# Designing a minibinder for an EthD family reductase

The chosen site on this EthD family reductase from Sphingomonadales poses a mixed chemical problem. A helical stretch of largely nonpolar side chains runs into a polar loop, with charges of both signs around it. A binder has to cover the nonpolar surface while accommodating those charges and the exposed backbone.

Target sequence: MATISVIYPQGEQAEFDFEYYQSQHLPLLTQRWGPMLAGVEALRGTATPDGREAPYLAIALLRFTSIEALKAATGGEHAAEIFADIPKFTNVRPIVQINEQVPYPARPRGLSA

Starting binder, 64 residues: NEKKLSKEERKELEEIRDNLEKLYRILERFKQKSPELWTEELEKIQEIVFQQSFEVHKRLKESQ

Predicted structure:
Amino acid sequence: MATISVIYPQGEQAEFDFEYYQSQHLPLLTQRWGPMLAGVEALRGTATPDGREAPYLAIALLRFTSIEALKAATGGEHAAEIFADIPKFTNVRPIVQINEQVPYPARPRGLSA
Amino acid sequence: NEKKLSKEERKELEEIRDNLEKLYRILERFKQKSPELWTEELEKIQEIVFQQSFEVHKRLKESQ
Repeated sequence: MATISVIYPQGEQAEFDFEYYQSQHLPLLTQRWGPMLAGVEALRGTATPDGREAPYLAIALLRFTSIEALKAATGGEHAAEIFADIPKFTNVRPIVQINEQVPYPARPRGLSA
Repeated sequence: NEKKLSKEERKELEEIRDNLEKLYRILERFKQKSPELWTEELEKIQEIVFQQSFEVHKRLKESQ
């Protein structure tokens, strides 16, 4: 399973239209890349745990069914369209990277290991 | 005053918007397909295109 992280850093002059992001951008992404995606998580930054301004406005994790699916999506006909949509909702150029899952044995939630 | 645009000014800005988007798509595709040809100067150009695309979209949205 291969994941693209899309991270939008906070900044003094940062603008981010969450209405467009939610109603237009994320649907565009899922419509174009849907067959290759295993999941999409989109997060709006609210605060640090001590109550200060969040250092990231938004974080998206795009999970692909395989590294081959990721390569097909990013190298395919829709990638440029999806990335070119970003200036419609923000002046923040995102930090984008490809990630692999770190294998980890599940720990019981709320239980002693 | 919301900086109203004449019909001609709006049409010209819409053309700029469309061409900035096309250029951004071309640059992004080239970066992905030919990273060994991607230069620091092309990266600077893409950043400028990104910022100007945002500003033109914003101006057209505000002038409706």

The binder lays helix 1 against target A80 to A84, and helix 2 along target I86 to R93 and out toward E15 and D17. Each design adds substitutions to the baseline, the best design so far, and is compared with it. All structures here are computed, so every effect on binding is a prediction rather than a measurement.

## The aromatic contacts and their neighbours

The predicted effect of Y24->K with F54->Y is that binding gets much weaker. In the baseline, binder Y24 lies against target F83 and A84, while F54 spans target E15, P87 and F89 to N91. The variant has no reliable placement. Putting a charge against nonpolar residues may be costly, but the added hydroxyl at 54 could also contribute.

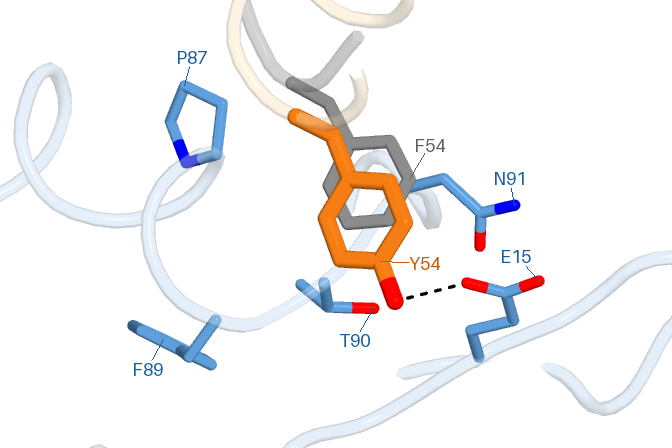
F54->Y beside target E15, P87 and F89 to N91, with the old side chain in gray, the new one in orange and target residues in blue. Each close-up shows one of several predicted models, with close polar atoms joined by dashes; a bond that most other predictions lack is treated as absent in the text.

The combined E21->R, R25->N, E43->T and F50->L change is predicted to hurt binding badly. No dependable complex emerges. Binder F50 loses the ring that covers target I86, P87 and N91 to R93, and E43 loses the acid that pairs with target R93. R21 also brings a positive charge near target K88, so several causes are plausible.

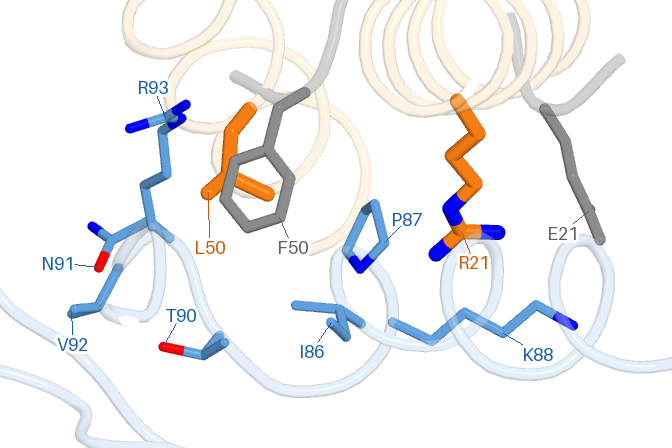
F50->L and E21->R with target I86 to K88 and T90 to R93.

Where K33->E, E47->K, F50->Y and K61->R are made, predicted affinity falls sharply. The binder's position becomes uncertain. E47->K turns a salt-bridge partner of target R93 into a like charge, which could outweigh the modest changes at 50 and 61. Binder K33 has no steady contact to lose. This design says little about tyrosine at 50 by itself.

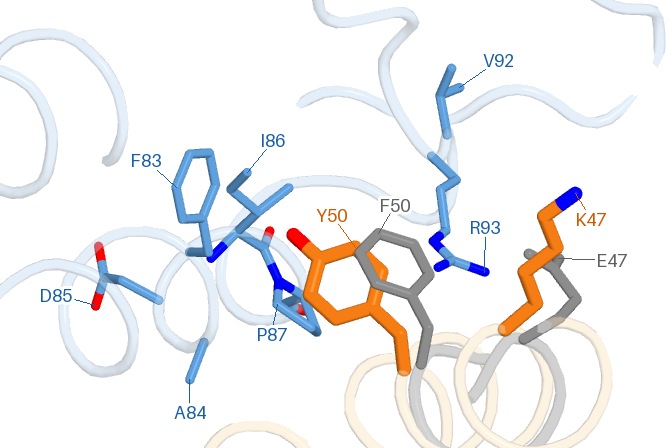
The variant with F50->Y and E47->K, overlaid on the baseline pose near target I86, P87, V92 and R93.

## Helix 1 and the F83 patch

E28->W strengthens modelled binding to the target. The binder's glutamate rests against target F83 alone, whereas tryptophan also covers A79 and A80. A broad ring probably suits this nonpolar patch better than a carboxylate, which prefers water. Binder R29 now meets target A80 and E47 lies against R93, although Y24 gives up F83. This design becomes the baseline.

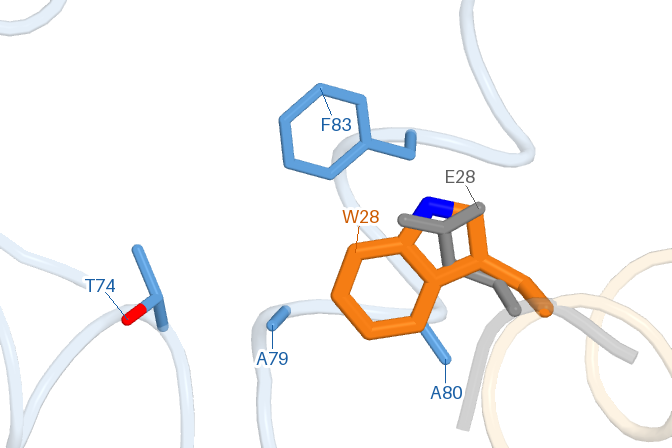
E28->W beside target T74, A79, A80 and F83.

Together, the E21->R, W28->F, E43->N and F50->A substitutions greatly reduce predicted affinity for the target. The complex cannot be modelled with confidence. Binder E21 and E43 form salt bridges with target K88 and R93 in the baseline, and neither replacement can do so. Both aromatic side chains also shrink, F50 to a methyl group, so the loss cannot be assigned to one position.

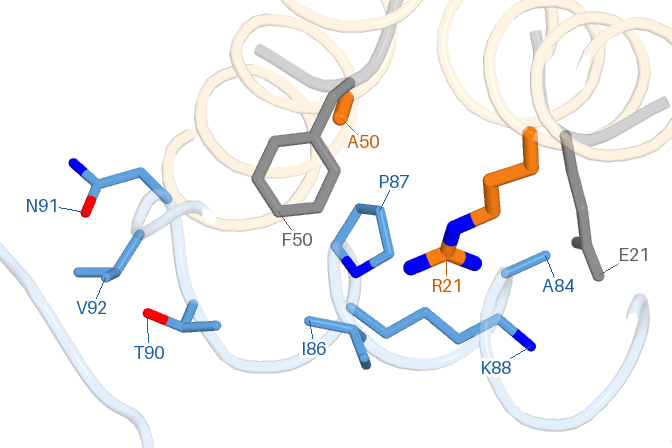
F50->A and E21->R with target A84, I86 to K88 and T90 to V92.

The expected effect of W28->Q is that binding gets weaker. Like the original glutamate, glutamine reaches target F83 but misses A79 and A80. Binder R29 and E47 lose their added packing, while K58 gains some against target E15. Since a neutral amide also falls short, tryptophan's advantage probably comes from its surface, beyond simply removing a charge. W28 stays.

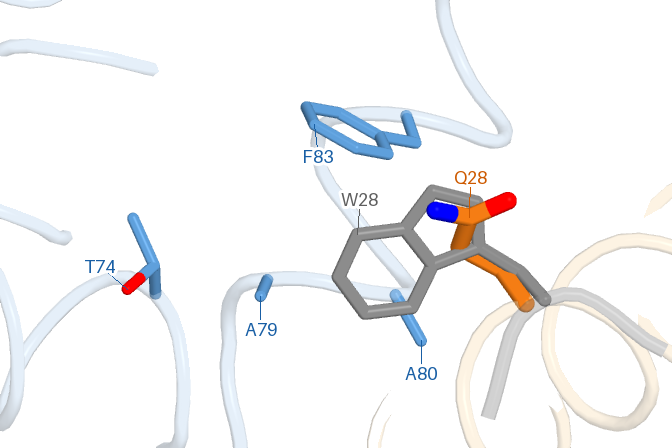
W28->Q beside target T74, A79, A80 and F83.

## Around P87 and K88

The paired E40->P and S53->I change is predicted to help binding. Binder position 53 touches target P87 before and after, but isoleucine offers the proline ring a hydrocarbon surface in place of a small hydroxyl. Position 40 has no steady contact in either form, though proline could influence helix 2, so the credit remains shared. Binder Q46 loses packing against target R93, and H57 loses a hydrogen bond to the K88 backbone. Both substitutions enter the baseline.

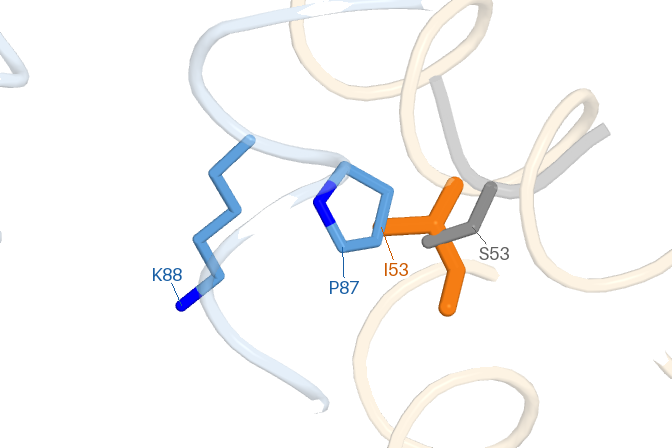
S53->I beside target P87 and K88.

Where F50->M is made, the binder's computed affinity drops steeply. Methionine keeps target P87 and R93 but lets go of I86, N91 and V92. The binder shifts, with helix 1 gaining contacts at target T74 and G75 while E21 loses its salt bridge to K88. Hydrophobicity alone seems insufficient here, and the flat ring may help set the whole pose.

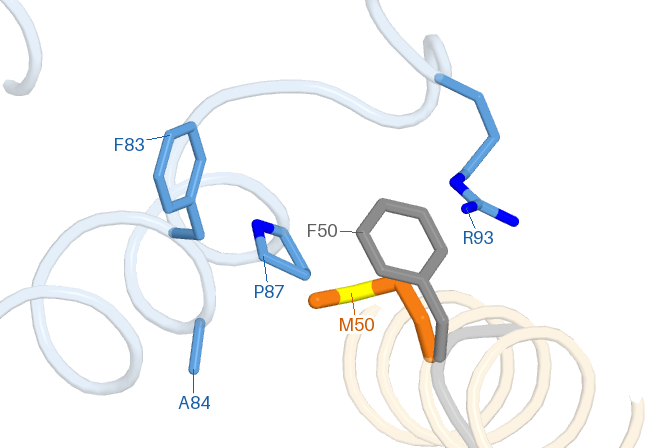
F50->M near target F83, A84, P87 and R93, with the old binder overlaid on the new pose.

Combining E21->D, Y24->I, R25->N and F54->Y greatly weakens predicted binding to the target. Binder D21 still pairs with target K88, and I24 still touches A84. N25 keeps A80 but loses E81, while Y54 adds hydrogen bonds to target E15 and the P87 backbone. These contacts do not explain so large a loss, and they show that extra hydrogen bonds need not mean a better design.

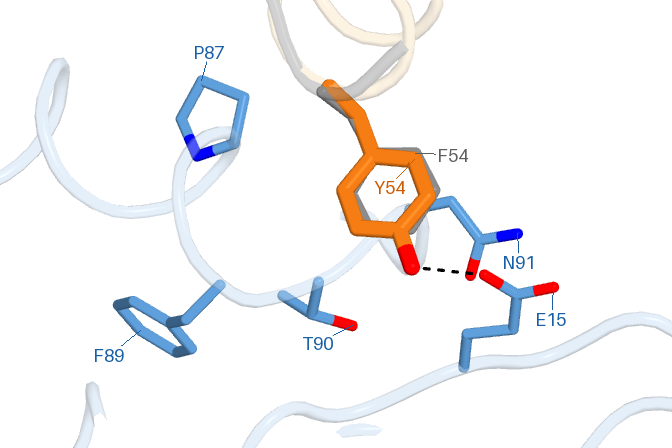
F54->Y beside target E15, P87 and F89 to N91.

Made together, the E21->T, R25->E, R29->I and H57->S substitutions enhance predicted affinity for the target. Binder T21 trades a salt bridge with target K88 for packing, and S57 keeps contact with that lysine. E25 adds target A84 to A80 and E81, and I29 stays against A80. Binder I53 now reaches K88, and K58 and K61 lie against E15 and D17, though F54 loses packing against P87.

A closer fit to the alanine-rich helix may explain the gain. Simple charge matching does not, since E25 sits beside another acid. No substitution is isolated, and all four join the baseline.

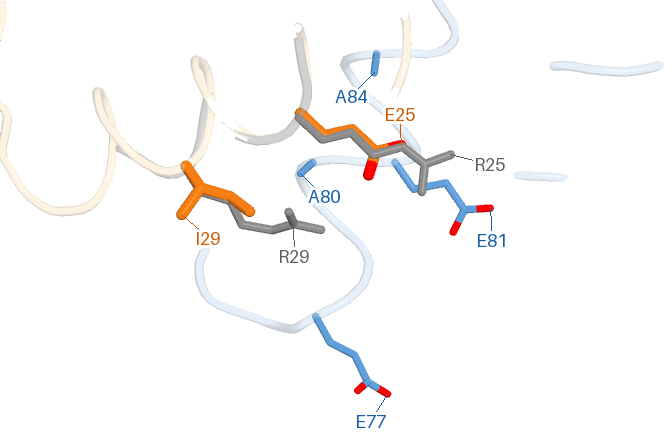
R25->E and R29->I with target E77, A80, E81 and A84.

## Along helix 2, from target E15 to R93

The predicted effect of K58->Y is that binding gets much weaker. The binder's lysine both lies along target E15 and forms a salt bridge with it, whereas the tyrosine variant finds no trustworthy pose. This acidic edge probably favors a flexible, positive side chain over a bulky neutral ring.

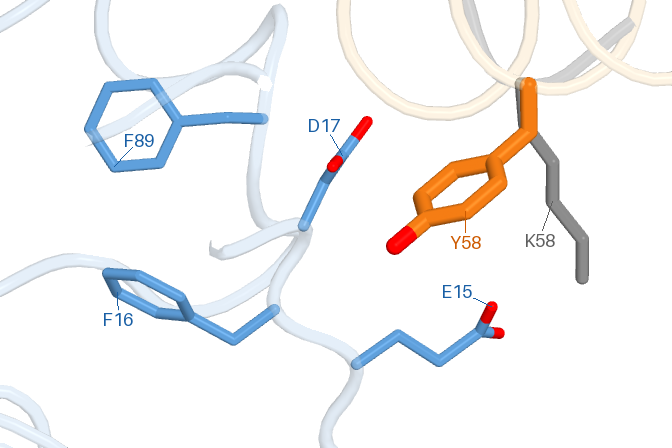
The K58->Y variant overlaid on the baseline pose near target E15, F16, D17 and F89.

The combined K3->R, Q32->N, Q46->S and F50->H change is predicted to be roughly neutral for binding. Neither R3 nor N32 makes steady contact, and S46 hydrogen-bonds to target R93 as Q46 does, adding a backbone bond. H50 keeps target P87, N91 and R93, loses I86 and V92, and hydrogen-bonds to the T90 backbone. A flat polar ring may therefore stand in for phenylalanine, at least in this company. Binder E47 loses its salt bridge to R93, and the baseline is unchanged.

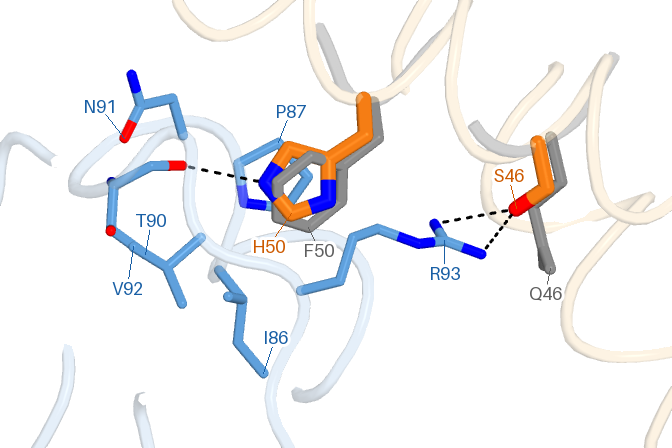
F50->H and Q46->S with target I86, P87 and T90 to R93.

Where I53->F is made, modelled affinity falls markedly. Either side chain touches target P87 and K88, but the neighbours rearrange. Binder F54 loses its backbone hydrogen bond with P87, T21 leaves K88, and E55 comes close to the like-charged target E15. Despite some new packing by Q46 and F54, the ring appears too bulky for a space that isoleucine fits.

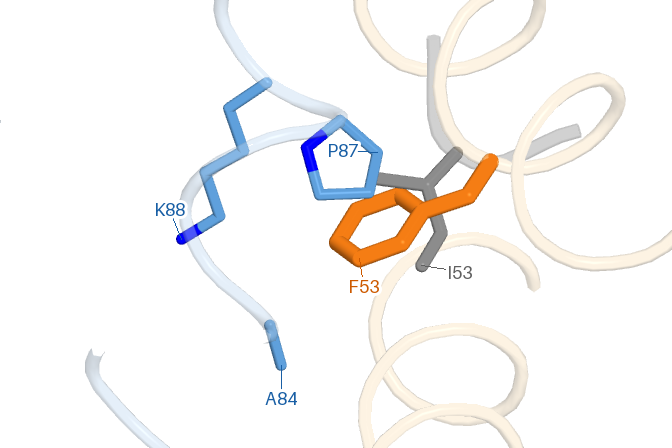
I53->F beside target A84, P87 and K88.

## Contacts across both helices

Y24->W with E25->V weakens predicted binding to the target. Tryptophan adds target F83 to the A84 contact, but valine keeps only A80, dropping E81 and A84. Binder T21 and I29 also lose their hold on K88 and A80. The larger ring may displace helix 1, or valine may be too short, and this design cannot distinguish the two.

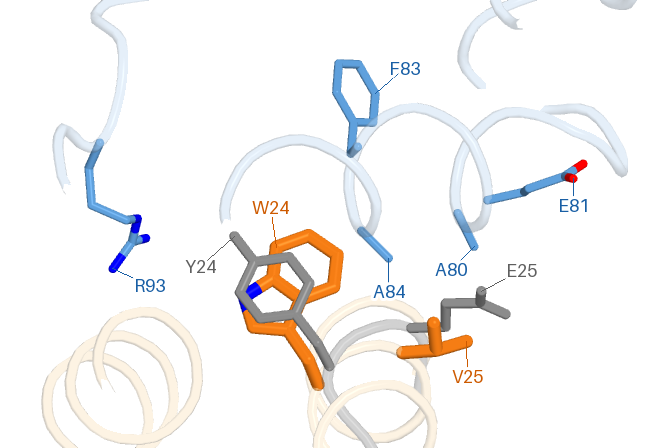
Y24->W and E25->V with target A80, E81, F83 and A84.

The Y24->G and F50->D substitutions reduce expected affinity for the target. Glycine only grazes target A84, and aspartate retains just P87 from the ring's broad footprint. Binder Q51 also loses its hydrogen bond to the target N91 backbone. Lost aromatic surface is a plausible cause, although the contacts do not explain why the penalty is milder than for methionine at 50.

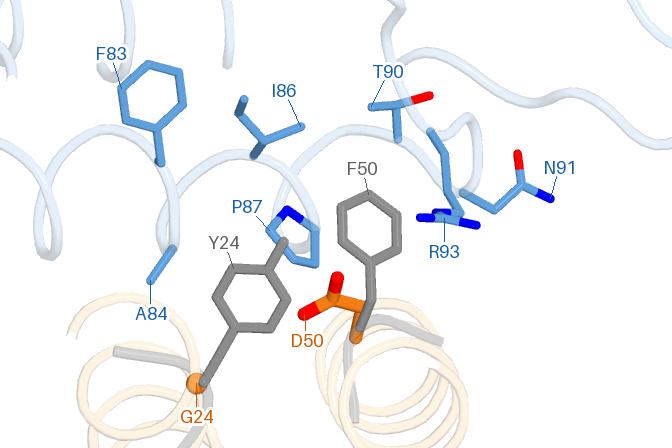
F50->D and Y24->G with target F83, A84, I86, P87, N91 and R93.

The predicted effect of E25->Y, E43->L, F50->S and I53->F is that binding gets much weaker. No convincing arrangement is found. I53->F is already costly alone, and here the binder also gives up the F50 ring and the E43 salt bridge to target R93. Tyrosine at 25 cannot be judged against that background.

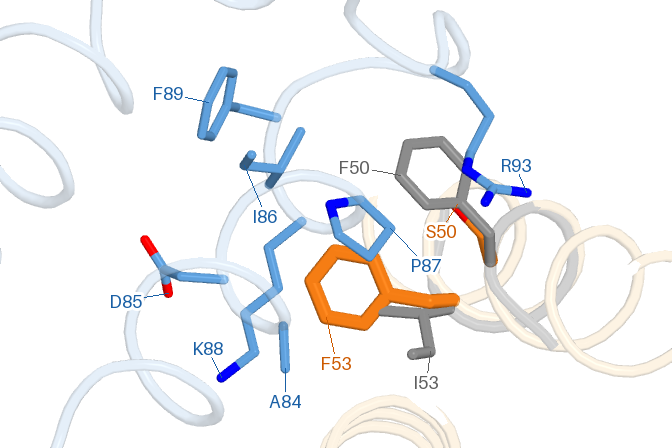
The variant with F50->S and I53->F, overlaid on the baseline pose near target A84 to F89 and R93.

The Q46->N change is about neutral for computed binding. The shorter amide loses the hydrogen bond to target R93 and only brushes it, while binder K31 no longer sits close to that like charge. The bond seems dispensable, perhaps because binder E43 and E47 still engage the arginine. The baseline keeps Q46.

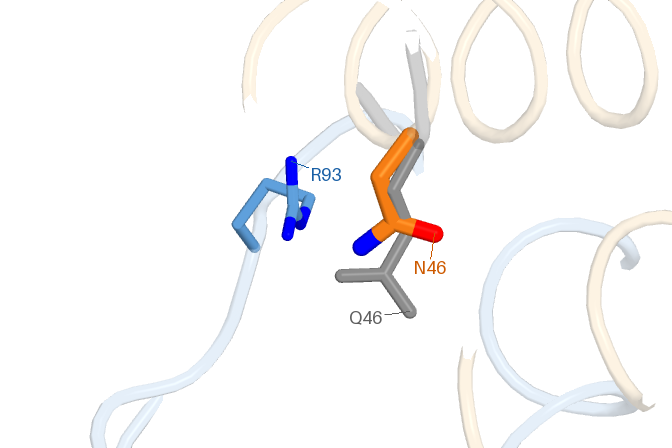
Q46->N beside target R93.

Where E25->A, E43->S, F54->E and K58->A are made, predicted affinity drops severely. The model cannot place the binder reliably. Salt bridges to target R93 and E15 are removed, and an acid replaces the ring lying next to E15. Repulsion and lost packing, including at binder position 25, could all contribute.

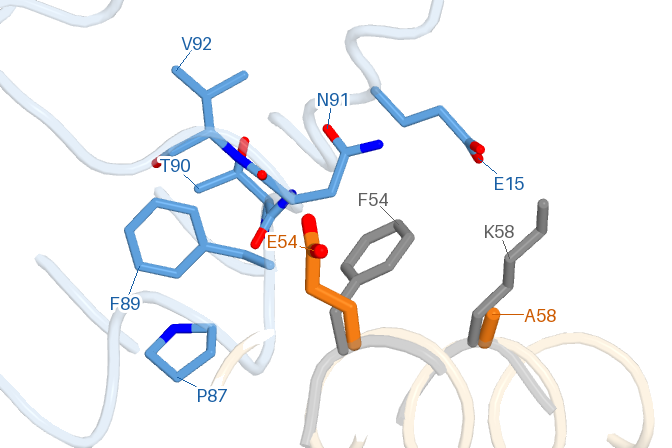
The variant with F54->E and K58->A, overlaid on the baseline pose near target E15, P87 and F89 to V92.

## The interface as a whole

The best design carries E21->T, R25->E, E28->W, R29->I, E40->P, S53->I and H57->S. It is predicted to bind far better than the starting binder, with a confidently modelled interface.

Final binder: NEKKLSKEERKELEEIRDNLTKLYEILWIFKQKSPELWTPELEKIQEIVFQQIFEVSKRLKESQ

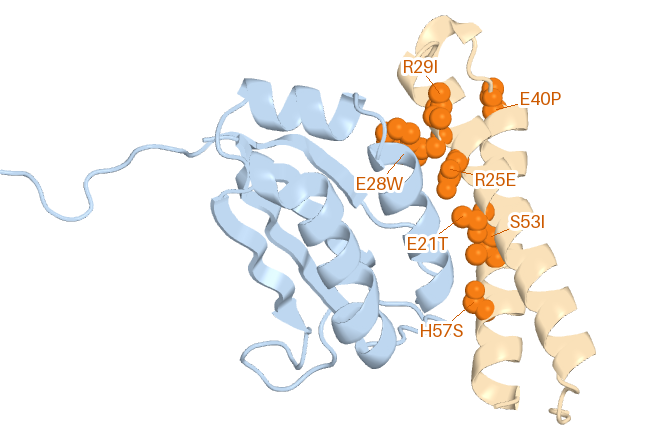
The whole final complex, with the target in pale blue, the binder in pale orange and side chains that differ from the start as orange spheres.

The predictions favor nonpolar coverage with charged partners at the edges. Binder position 28 does best with tryptophan over target A79, A80 and F83. Position 50 favors a flat ring across target P87 to R93, with phenylalanine retained and histidine tolerated in one combination. Position 53 suits a medium-sized aliphatic residue against target P87 and K88, and position 58 favors lysine beside target E15.

Support is less direct for binder Y24, F54 and K61 and for the acids at 43 and 47 facing target R93, because these change only alongside other residues. The same caution applies to P40 and to the favorable group of T21, E25, I29 and S57. Position 46 appears to allow other small polar side chains.

The clearest things to avoid, by these predictions, are glutamate or glutamine at 28, methionine at 50, phenylalanine at 53 and tyrosine at 58. Added bulk is favored where it covers more of the target while leaving the neighbouring contacts largely in place.